# A minibinder against a bacterial VCBS repeat-containing protein

The target was a bacterial VCBS repeat-containing protein.

Target sequence: MFSLGIDRALWHIWQEKPHAGPWSSWASLGGVLTSSPSSVDNSDGRLEVFARGTDNALWHIWQDKPHAGPWSSWTSLGGGITSDPAVFDNSDGRPEVFARGTDNALWHIWQEEPHAAPWSGWASLGGQITSDP

Starting binder sequence: SIEAIIEKAFEEYKKNENNPHRISVFVKVAIKYFEQLGLKILSISEVLRMKKRMYDLYKKYDPDESRPLSFEEFRKIMREIISQ

Here is the predicted structure of the unmutated complex.
Amino acid sequence: MFSLGIDRALWHIWQEKPHAGPWSSWASLGGVLTSSPSSVDNSDGRLEVFARGTDNALWHIWQDKPHAGPWSSWTSLGGGITSDPAVFDNSDGRPEVFARGTDNALWHIWQEEPHAAPWSGWASLGGQITSDP
Amino acid sequence: SIEAIIEKAFEEYKKNENNPHRISVFVKVAIKYFEQLGLKILSISEVLRMKKRMYDLYKKYDPDESRPLSFEEFRKIMREIISQ
């Protein structure tokens, strides 16, 4: 479970055992976030979290190993977004993130292959996004 | 016309027929044409719900992602999406 703290950092809490057992204490993963976080379970079991930074770009952080830390450093994926990001887990294991751009259209960026570092460039899908429910 | 827009979308889908991420190609192309088909893109959550629906519809015709859709299969999915 992930949340934005009053210090504007990403905070998380987890169960010590899958589907059972006590929850951990809240722990900081750092960052200075300007949006709600959006998280995905990668198909290999690594958690990954996306949020907007102070530069209005999309940033992300991920676990380096399946079901375990350590977490990476915060890394920019660029862009200029004006909404909370929303990550979608494609059935082929490639995360895809949607957000409103500065033109109020729908934009997206995706990982080109499962578990691989290369991300696409930002691309517009059009539209006029007036709200994020 | 709606049929003409679907034909144009199919041609774009076919141009990517060698991409092994077949459902992702379909969904990307479909969303690109939503507004021309009369579907307004007003919220990200609506787009994500439609993306999930498109995945489910695609799997009805090609559950193994083993081949490109035919035009008639593509057209049927697109018309179901429009008719929601």

All structures here were computed, and every effect on binding is a prediction drawn from them, not a measurement.

## The surface around Phe88

The first design combined R22K and Y55Q. The binder's Arg22 had no steady target contact, while its Tyr55, on helix 3, packed against the target's Phe88 and Ser91 and hydrogen-bonded to Asn90. Per the model, binding improved, and this design became the parent sequence. Lys22 stayed uninvolved. Gln55 kept the packing and formed hydrogen bonds to Ser91, including its backbone. An amide plausibly suited this polar loop, although neither mutation was tested alone.

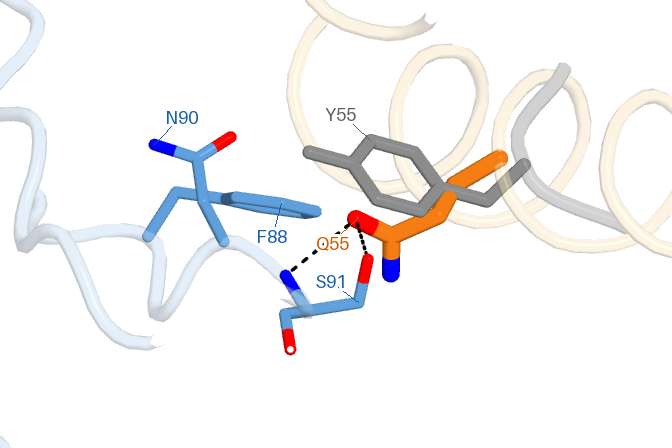
Y55Q beside the target's Phe88, Asn90 and Ser91, with the old side chain gray, the new one orange and target residues blue. Each close-up shows one of several predicted models, with close polar atoms joined by dashes; the text follows the consensus of the predictions, so the two can differ.

K28L and L48F came next. The binder's Lys28 had rested on the target's His108, and its Leu48 on Ala86, Phe88 and Phe98. With both mutations, the binder was predicted to bind far worse. No reliable pose emerged. A rigid ring at position 48 may have crowded the hydrophobic patch, but the loss of Lys28 could also have mattered.

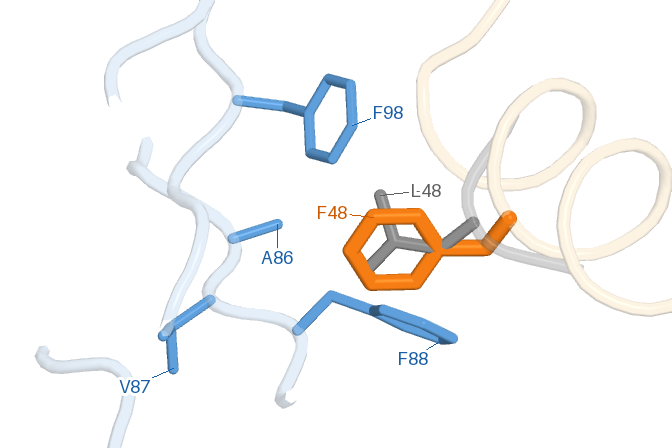
L48F near the target's Ala86, Val87, Phe88 and Phe98.

## The loop at Ser91 and Asp92

H21G removed a binder loop histidine that hydrogen-bonded to the target's Asp92 and Glu113 and leaned on Arg94. The parent sequence remained the better predicted binder. Gly21 made no steady contact, and the binder's Gln55 also lost its hold on Ser91, suggesting that the histidine helped seat this whole side of the interface.

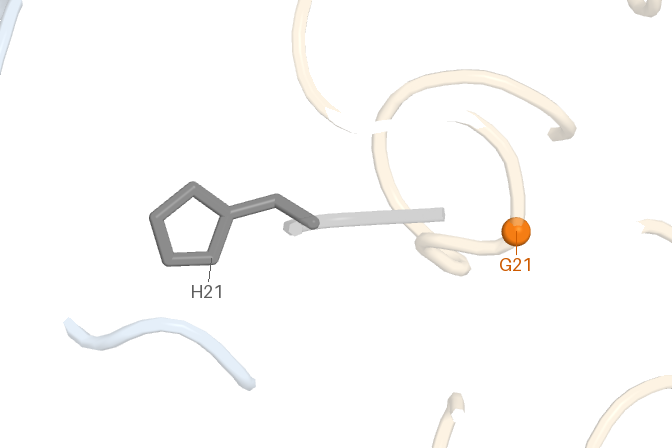
H21G, with the old binder laid onto the new pose and no target residue close enough to draw.

E65D shortened a binder loop glutamate that lay near the like-charged Asp92 of the target. Introduced into the parent sequence, it produced a loss in modeled binding. Asp65 had no steady contact, and Gln55 lost its hydrogen bonds to Ser91. Those bonds may have been worth more than any relief of repulsion.

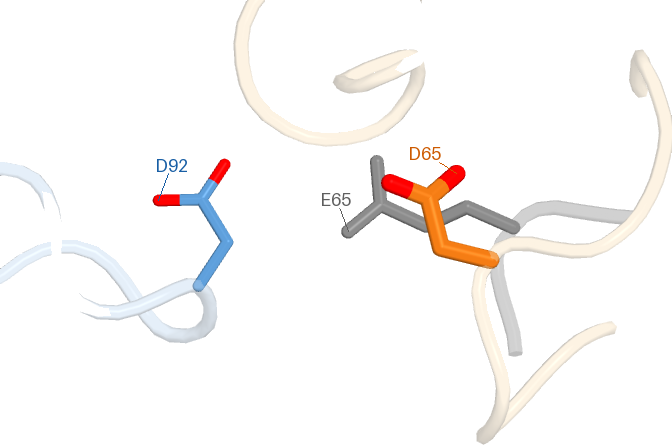
E65D near the target's Asp92.

The K59L variant changed a helix 3 lysine that only grazed the target's Ser91. It was the stronger binder in the prediction and became the parent sequence. Leu59 likewise just brushed Ser91, and some packing by the binder's Ile41 and Leu48 disappeared, so the contacts did not explain the gain.

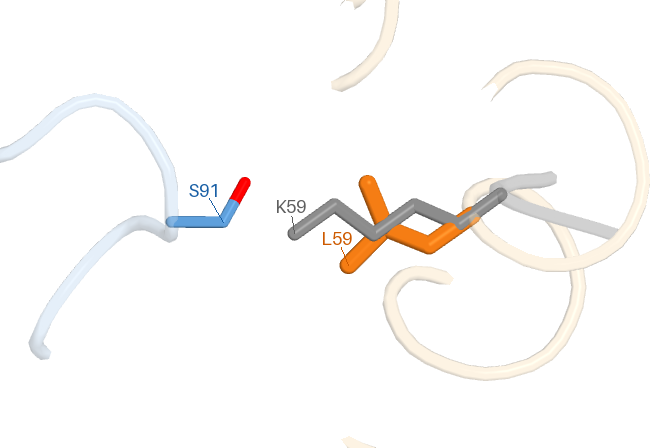
K59L beside the target's Ser91.

## Helix 3 over Phe88 and Phe98

K51A trimmed a binder lysine that packed on the target's Phe88 and Phe98, hydrogen-bonded to Asn90 and formed a salt bridge with Glu96. The modeled interface was plausibly more stable, and the mutation was carried forward. Ala51 still touched both rings. The binder's Ser24 now bonded to Asn90, Ile44 reached Ala86, and Leu48 traded Phe98 for Phe88. A small side chain probably let the helix settle while avoiding the cost of stripping water from a charge.

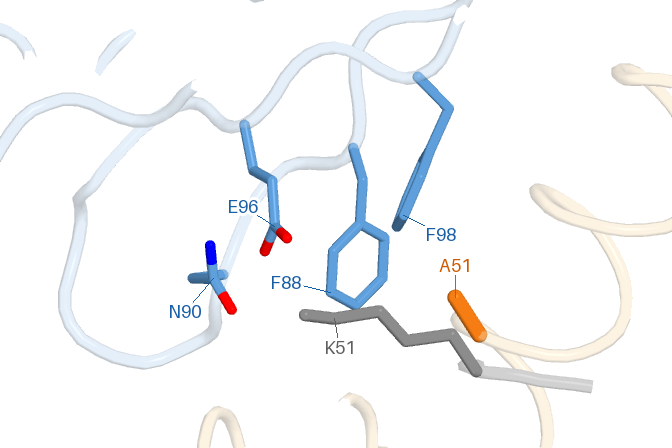
K51A among the target's Phe88, Asn90, Glu96 and Phe98.

S45K and Q55R were then paired. The binder's Ser45 had no steady partner, whereas Gln55 packed on the target's Phe88, Asn90 and Ser91 and hydrogen-bonded to Asp89 and Ser91. Computed binding fell relative to the parent sequence. Lys45 found no partner, and Arg55 retained only Phe88 and the Asp89 backbone. Arginine may have fitted the loop less closely, though the pairing left its share uncertain.

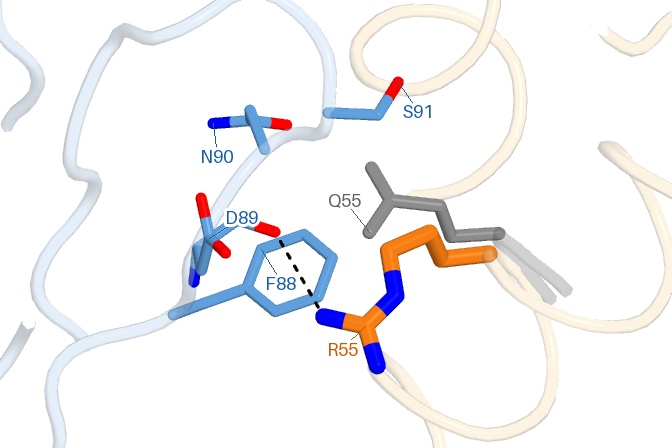
Q55R beside the target's Phe88, Asp89, Asn90 and Ser91.

## The edge from Leu125 to Asp132

V27K and E35L altered helix 2 residues that had no steady target contact. The binder was expected to bind about equally well, and the parent sequence was kept. Lys27 packed on the target's Phe88 and formed a salt bridge with Glu96, while Leu35 covered Leu106, Leu125 and Gly127. The binder's Ile44, however, left Phe98 and its packing on Asp132, which may have offset the additions.

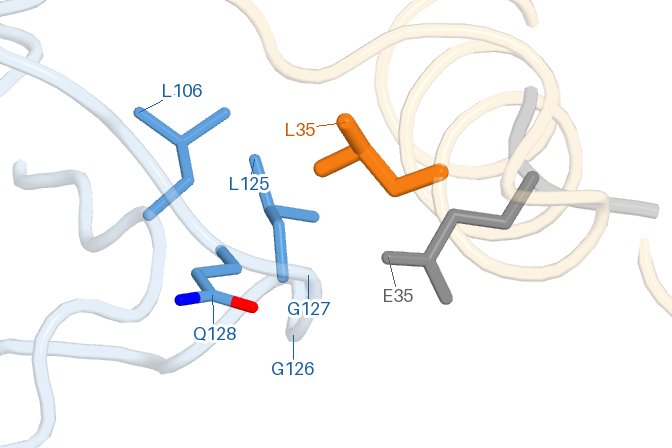
E35L near the target's Leu106 and the stretch from Leu125 to Gln128.

S45K was next made alone, at the unengaged serine of binder helix 3. The parent sequence outperformed it as a predicted binder. Lys45 again made no steady contact, leaving the loss unexplained. The result did show that the earlier decline with Q55R could not be assigned to arginine alone.

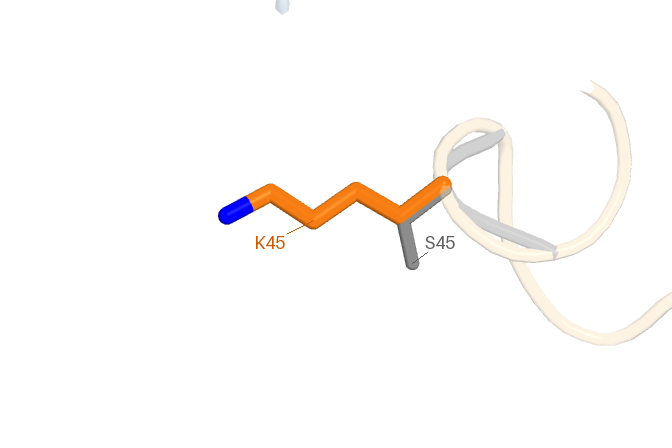
S45K, with no target residue close enough to draw.

E35L was then combined with I41V. The binder's Glu35 was unengaged, and its loop residue Ile41 lightly touched the target's Gln128 and Ile129. Together the mutations produced no net change in predicted binding and were not kept. Leu35 packed on Leu106 and Gly127, and Val41 on Ile129 and Thr130. Meanwhile the binder's Ile31 left Leu125, and Leu42 lost its backbone pairing with Ser131, so gains and losses apparently canceled.

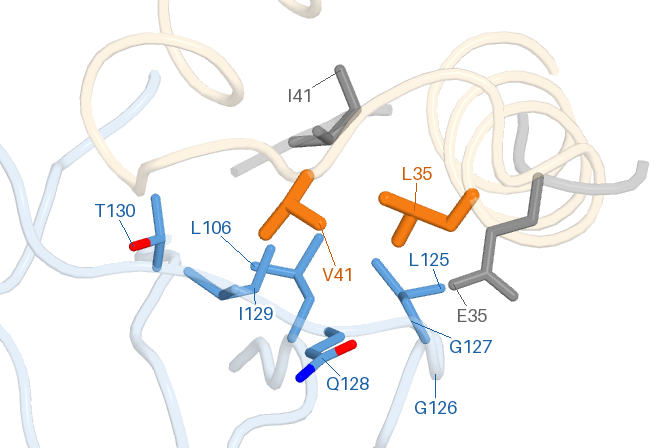
E35L and I41V along the target's Leu106 and Leu125 through Thr130.

A variant with E35N and I41V replaced the same free glutamate and lightly engaged isoleucine. It was modeled as a weaker binder than the parent sequence. Asn35 hydrogen-bonded to the backbone of the target's Leu125 and Gly126, Val41 packed on Thr130, and the binder's Ile44 left Phe98. Only position 35 differed from the preceding design, suggesting that this partly hydrophobic surface accommodated leucine better than asparagine.

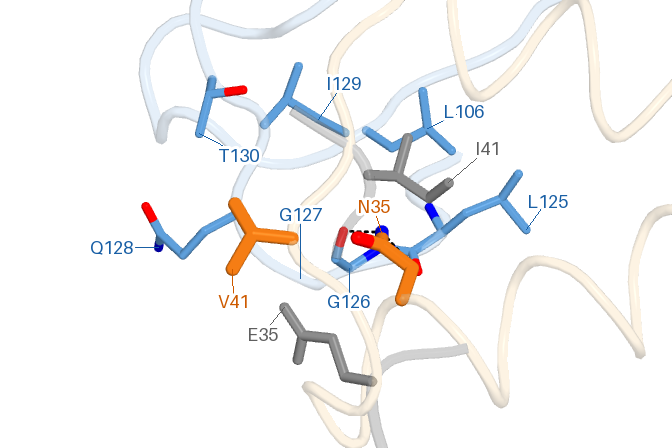
E35N and I41V near the target's Leu106 and Leu125 through Thr130, with the old binder laid onto the new pose.

I41T put a polar side chain in place of the isoleucine skimming the target's Gln128 and Ile129. The computed interface was plausibly less stable. Thr41 packed on Thr130, but the binder's Leu42 lost its backbone pairing with Ser131, and Ile44 stopped packing on Phe98 and Asp132. Ile41 may have mattered mainly by positioning its neighbors.

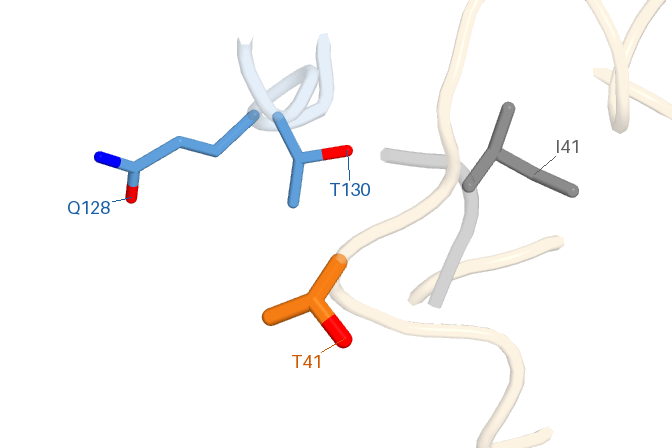
I41T near the target's Gln128 and Thr130, with the old binder laid onto the new pose.

L42W and I44N changed those neighbors. The backbone of the binder's Leu42 paired with the target's Thr130 and Ser131, while Ile44 nestled among Ala86, Phe98, Ala99, Arg100, Ile129 and Asp132. Per the model, binding dropped sharply. The complex had no dependable pose. Placing a polar amide in a largely hydrophobic pocket was a likely cause, although the bulky tryptophan could have contributed.

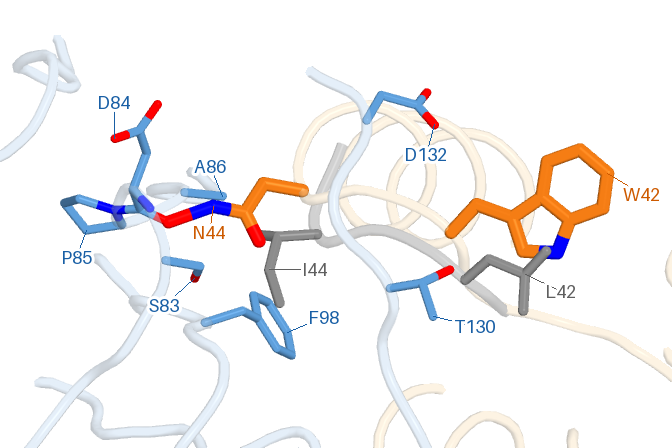
I44N and L42W near the target's Ser83 through Ala86, Phe98, Thr130 and Asp132.

## The region from Asn90 to Glu96

H21D replaced the binder histidine that now hydrogen-bonded to the target's Asp92 and Arg94. The binder was predicted to bind far worse. Asp21 formed a salt bridge with Arg94 but sat near the negative Asp92, and the binder's Ser24 and Gln55 lost contact with Asn90. As with glycine, histidine's bond to Asp92 was gone, and repulsion probably deepened the loss.

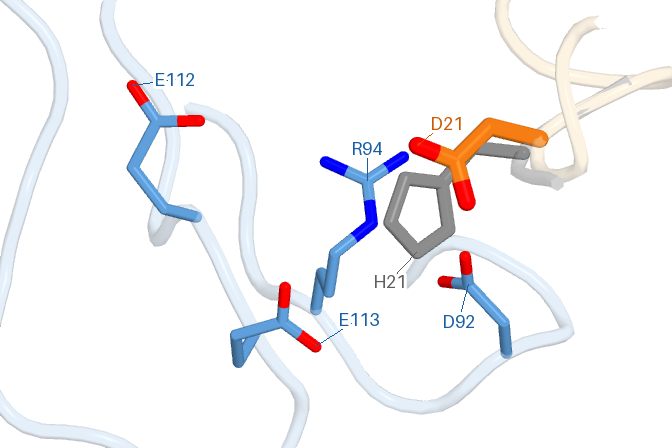
H21D near the target's Asp92, Arg94, Glu112 and Glu113.

S66T added a methyl group to a binder loop residue with no steady target contact. It roughly matched the parent sequence in predicted binding and was not adopted. Thr66 remained unengaged, and a new hydrogen bond from the binder's His21 to the backbone of the target's Glu112 brought no evident benefit.

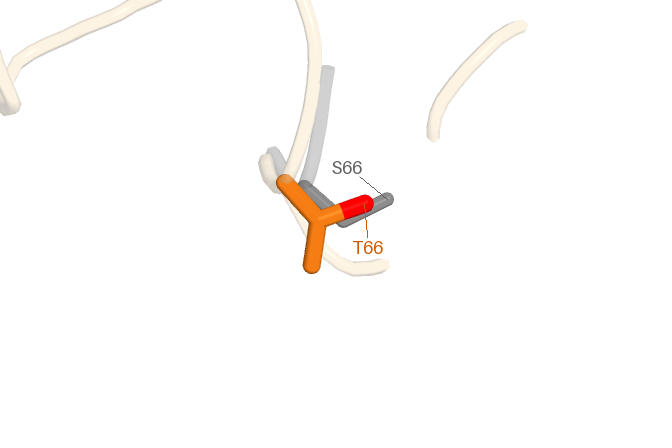
S66T, with no target residue close enough to draw.

A51Y enlarged the binder alanine resting on the target's Phe88 and Phe98. In the parent sequence, it produced a large loss in computed binding. Tyr51 packed on both rings and hydrogen-bonded to Asn90 and Glu96, yet the binder's Ser24 lost Asn90, and Gln55 lost its Asp89 bond and Asn90 packing. Like the original lysine, a long side chain here seemed to claim Asn90 at the expense of a better overall fit.

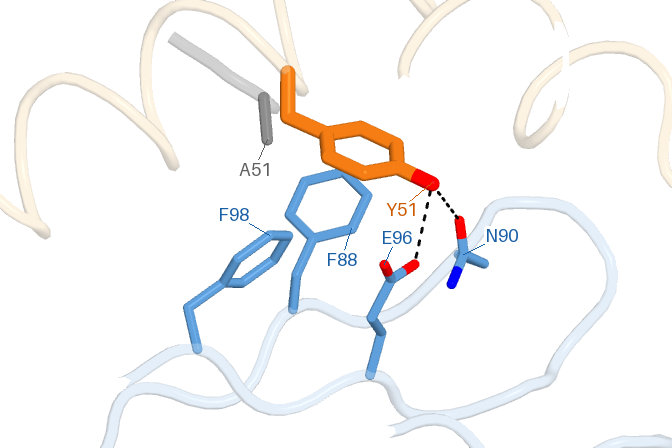
A51Y among the target's Phe88, Asn90, Glu96 and Phe98.

The Q55M variant replaced the binder amide that hydrogen-bonded to the target's Asp89 and Ser91. It was much the weaker binder in the model. Met55 still packed on Phe88 and Ser91 but made no hydrogen bonds. Since methionine is similar in size to glutamine, this pointed to the polar group as the essential feature.

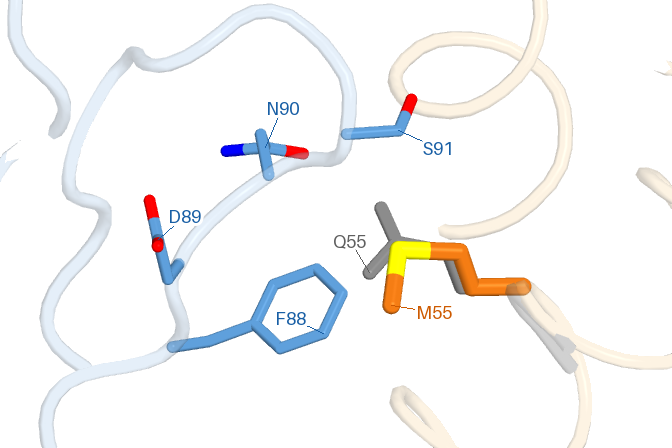
Q55M beside the target's Phe88, Asp89, Asn90 and Ser91.

## The surfaces at Thr130 and Ala86

I41F put an aromatic ring where the binder's isoleucine brushed the target's Gln128 and Ile129. The predicted interface was plausibly less stable. Phe41 made only glancing contacts, and the binder's Leu42 lost its backbone pairing with Thr130. As with threonine, changing position 41 appeared to disturb the adjacent backbone.

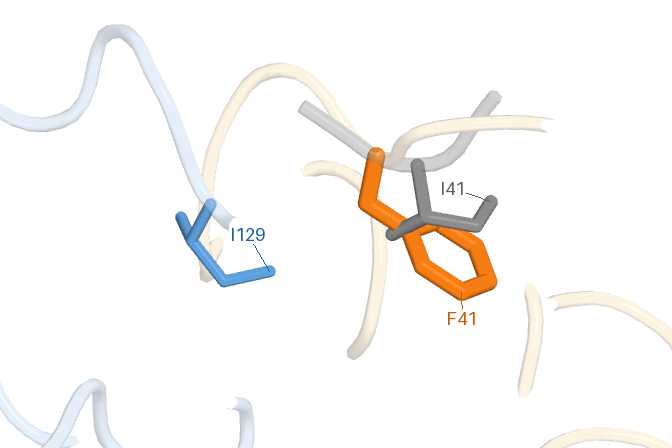
I41F beside the target's Ile129.

I41M and L48Y changed that same lightly engaged isoleucine and the binder leucine packed on the target's Ala86 and Phe88. Modeled binding moved downward from the parent sequence. Met41 packed on Thr130 and Tyr48 additionally reached Val87, but the binder's Leu42 lost its pairing with Ser131 and Ile44 left Phe98. Either mutation could have shifted these anchors.

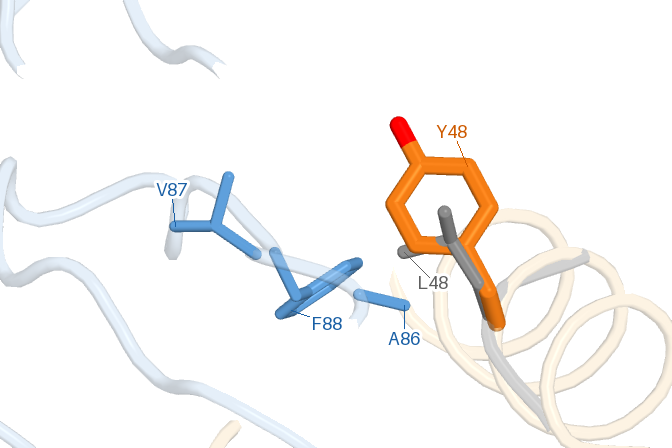
L48Y near the target's Ala86, Val87 and Phe88.

## The interface as a whole

The best design overall was the one completed by K51A, carrying R22K, K51A, Y55Q and K59L. It was predicted to bind far better than the starting binder, with a confidently modeled interface.

Final binder sequence: SIEAIIEKAFEEYKKNENNPHKISVFVKVAIKYFEQLGLKILSISEVLRMAKRMQDLYLKYDPDESRPLSFEEFRKIMREIISQ

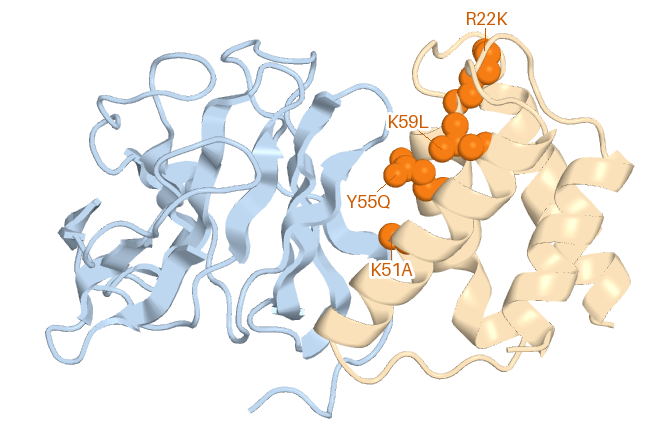
The whole final complex, with the target pale blue, the binder pale orange and side chains that differ from the start as orange spheres.

The predictions favored a close, mostly aliphatic cover over the target's Ala86, Phe88 and Phe98, supplied by the binder's Ile44, Val47, Leu48 and Ala51, with Ile31 extending it to Leu125. Position 51 did best when small. At the target's Asp89 to Arg94 stretch, they favored hydrogen-bonding side chains: Gln55, His21 and Ser24, with Glu65 nearby. At the opposite edge, they favored keeping Ile41 and the backbone pairing of Leu42 with the target's Thr130 and Ser131.

The predictions argued against glycine or aspartate at binder position 21, threonine or phenylalanine at 41, lysine at 45, long side chains at 51, methionine at 55 and aspartate at 65. Aromatic residues at 48 and asparagine at 44 were suspect, though tested only alongside other mutations. Added salt bridges and hydrogen bonds brought no predicted gain when they came at the cost of the existing fit.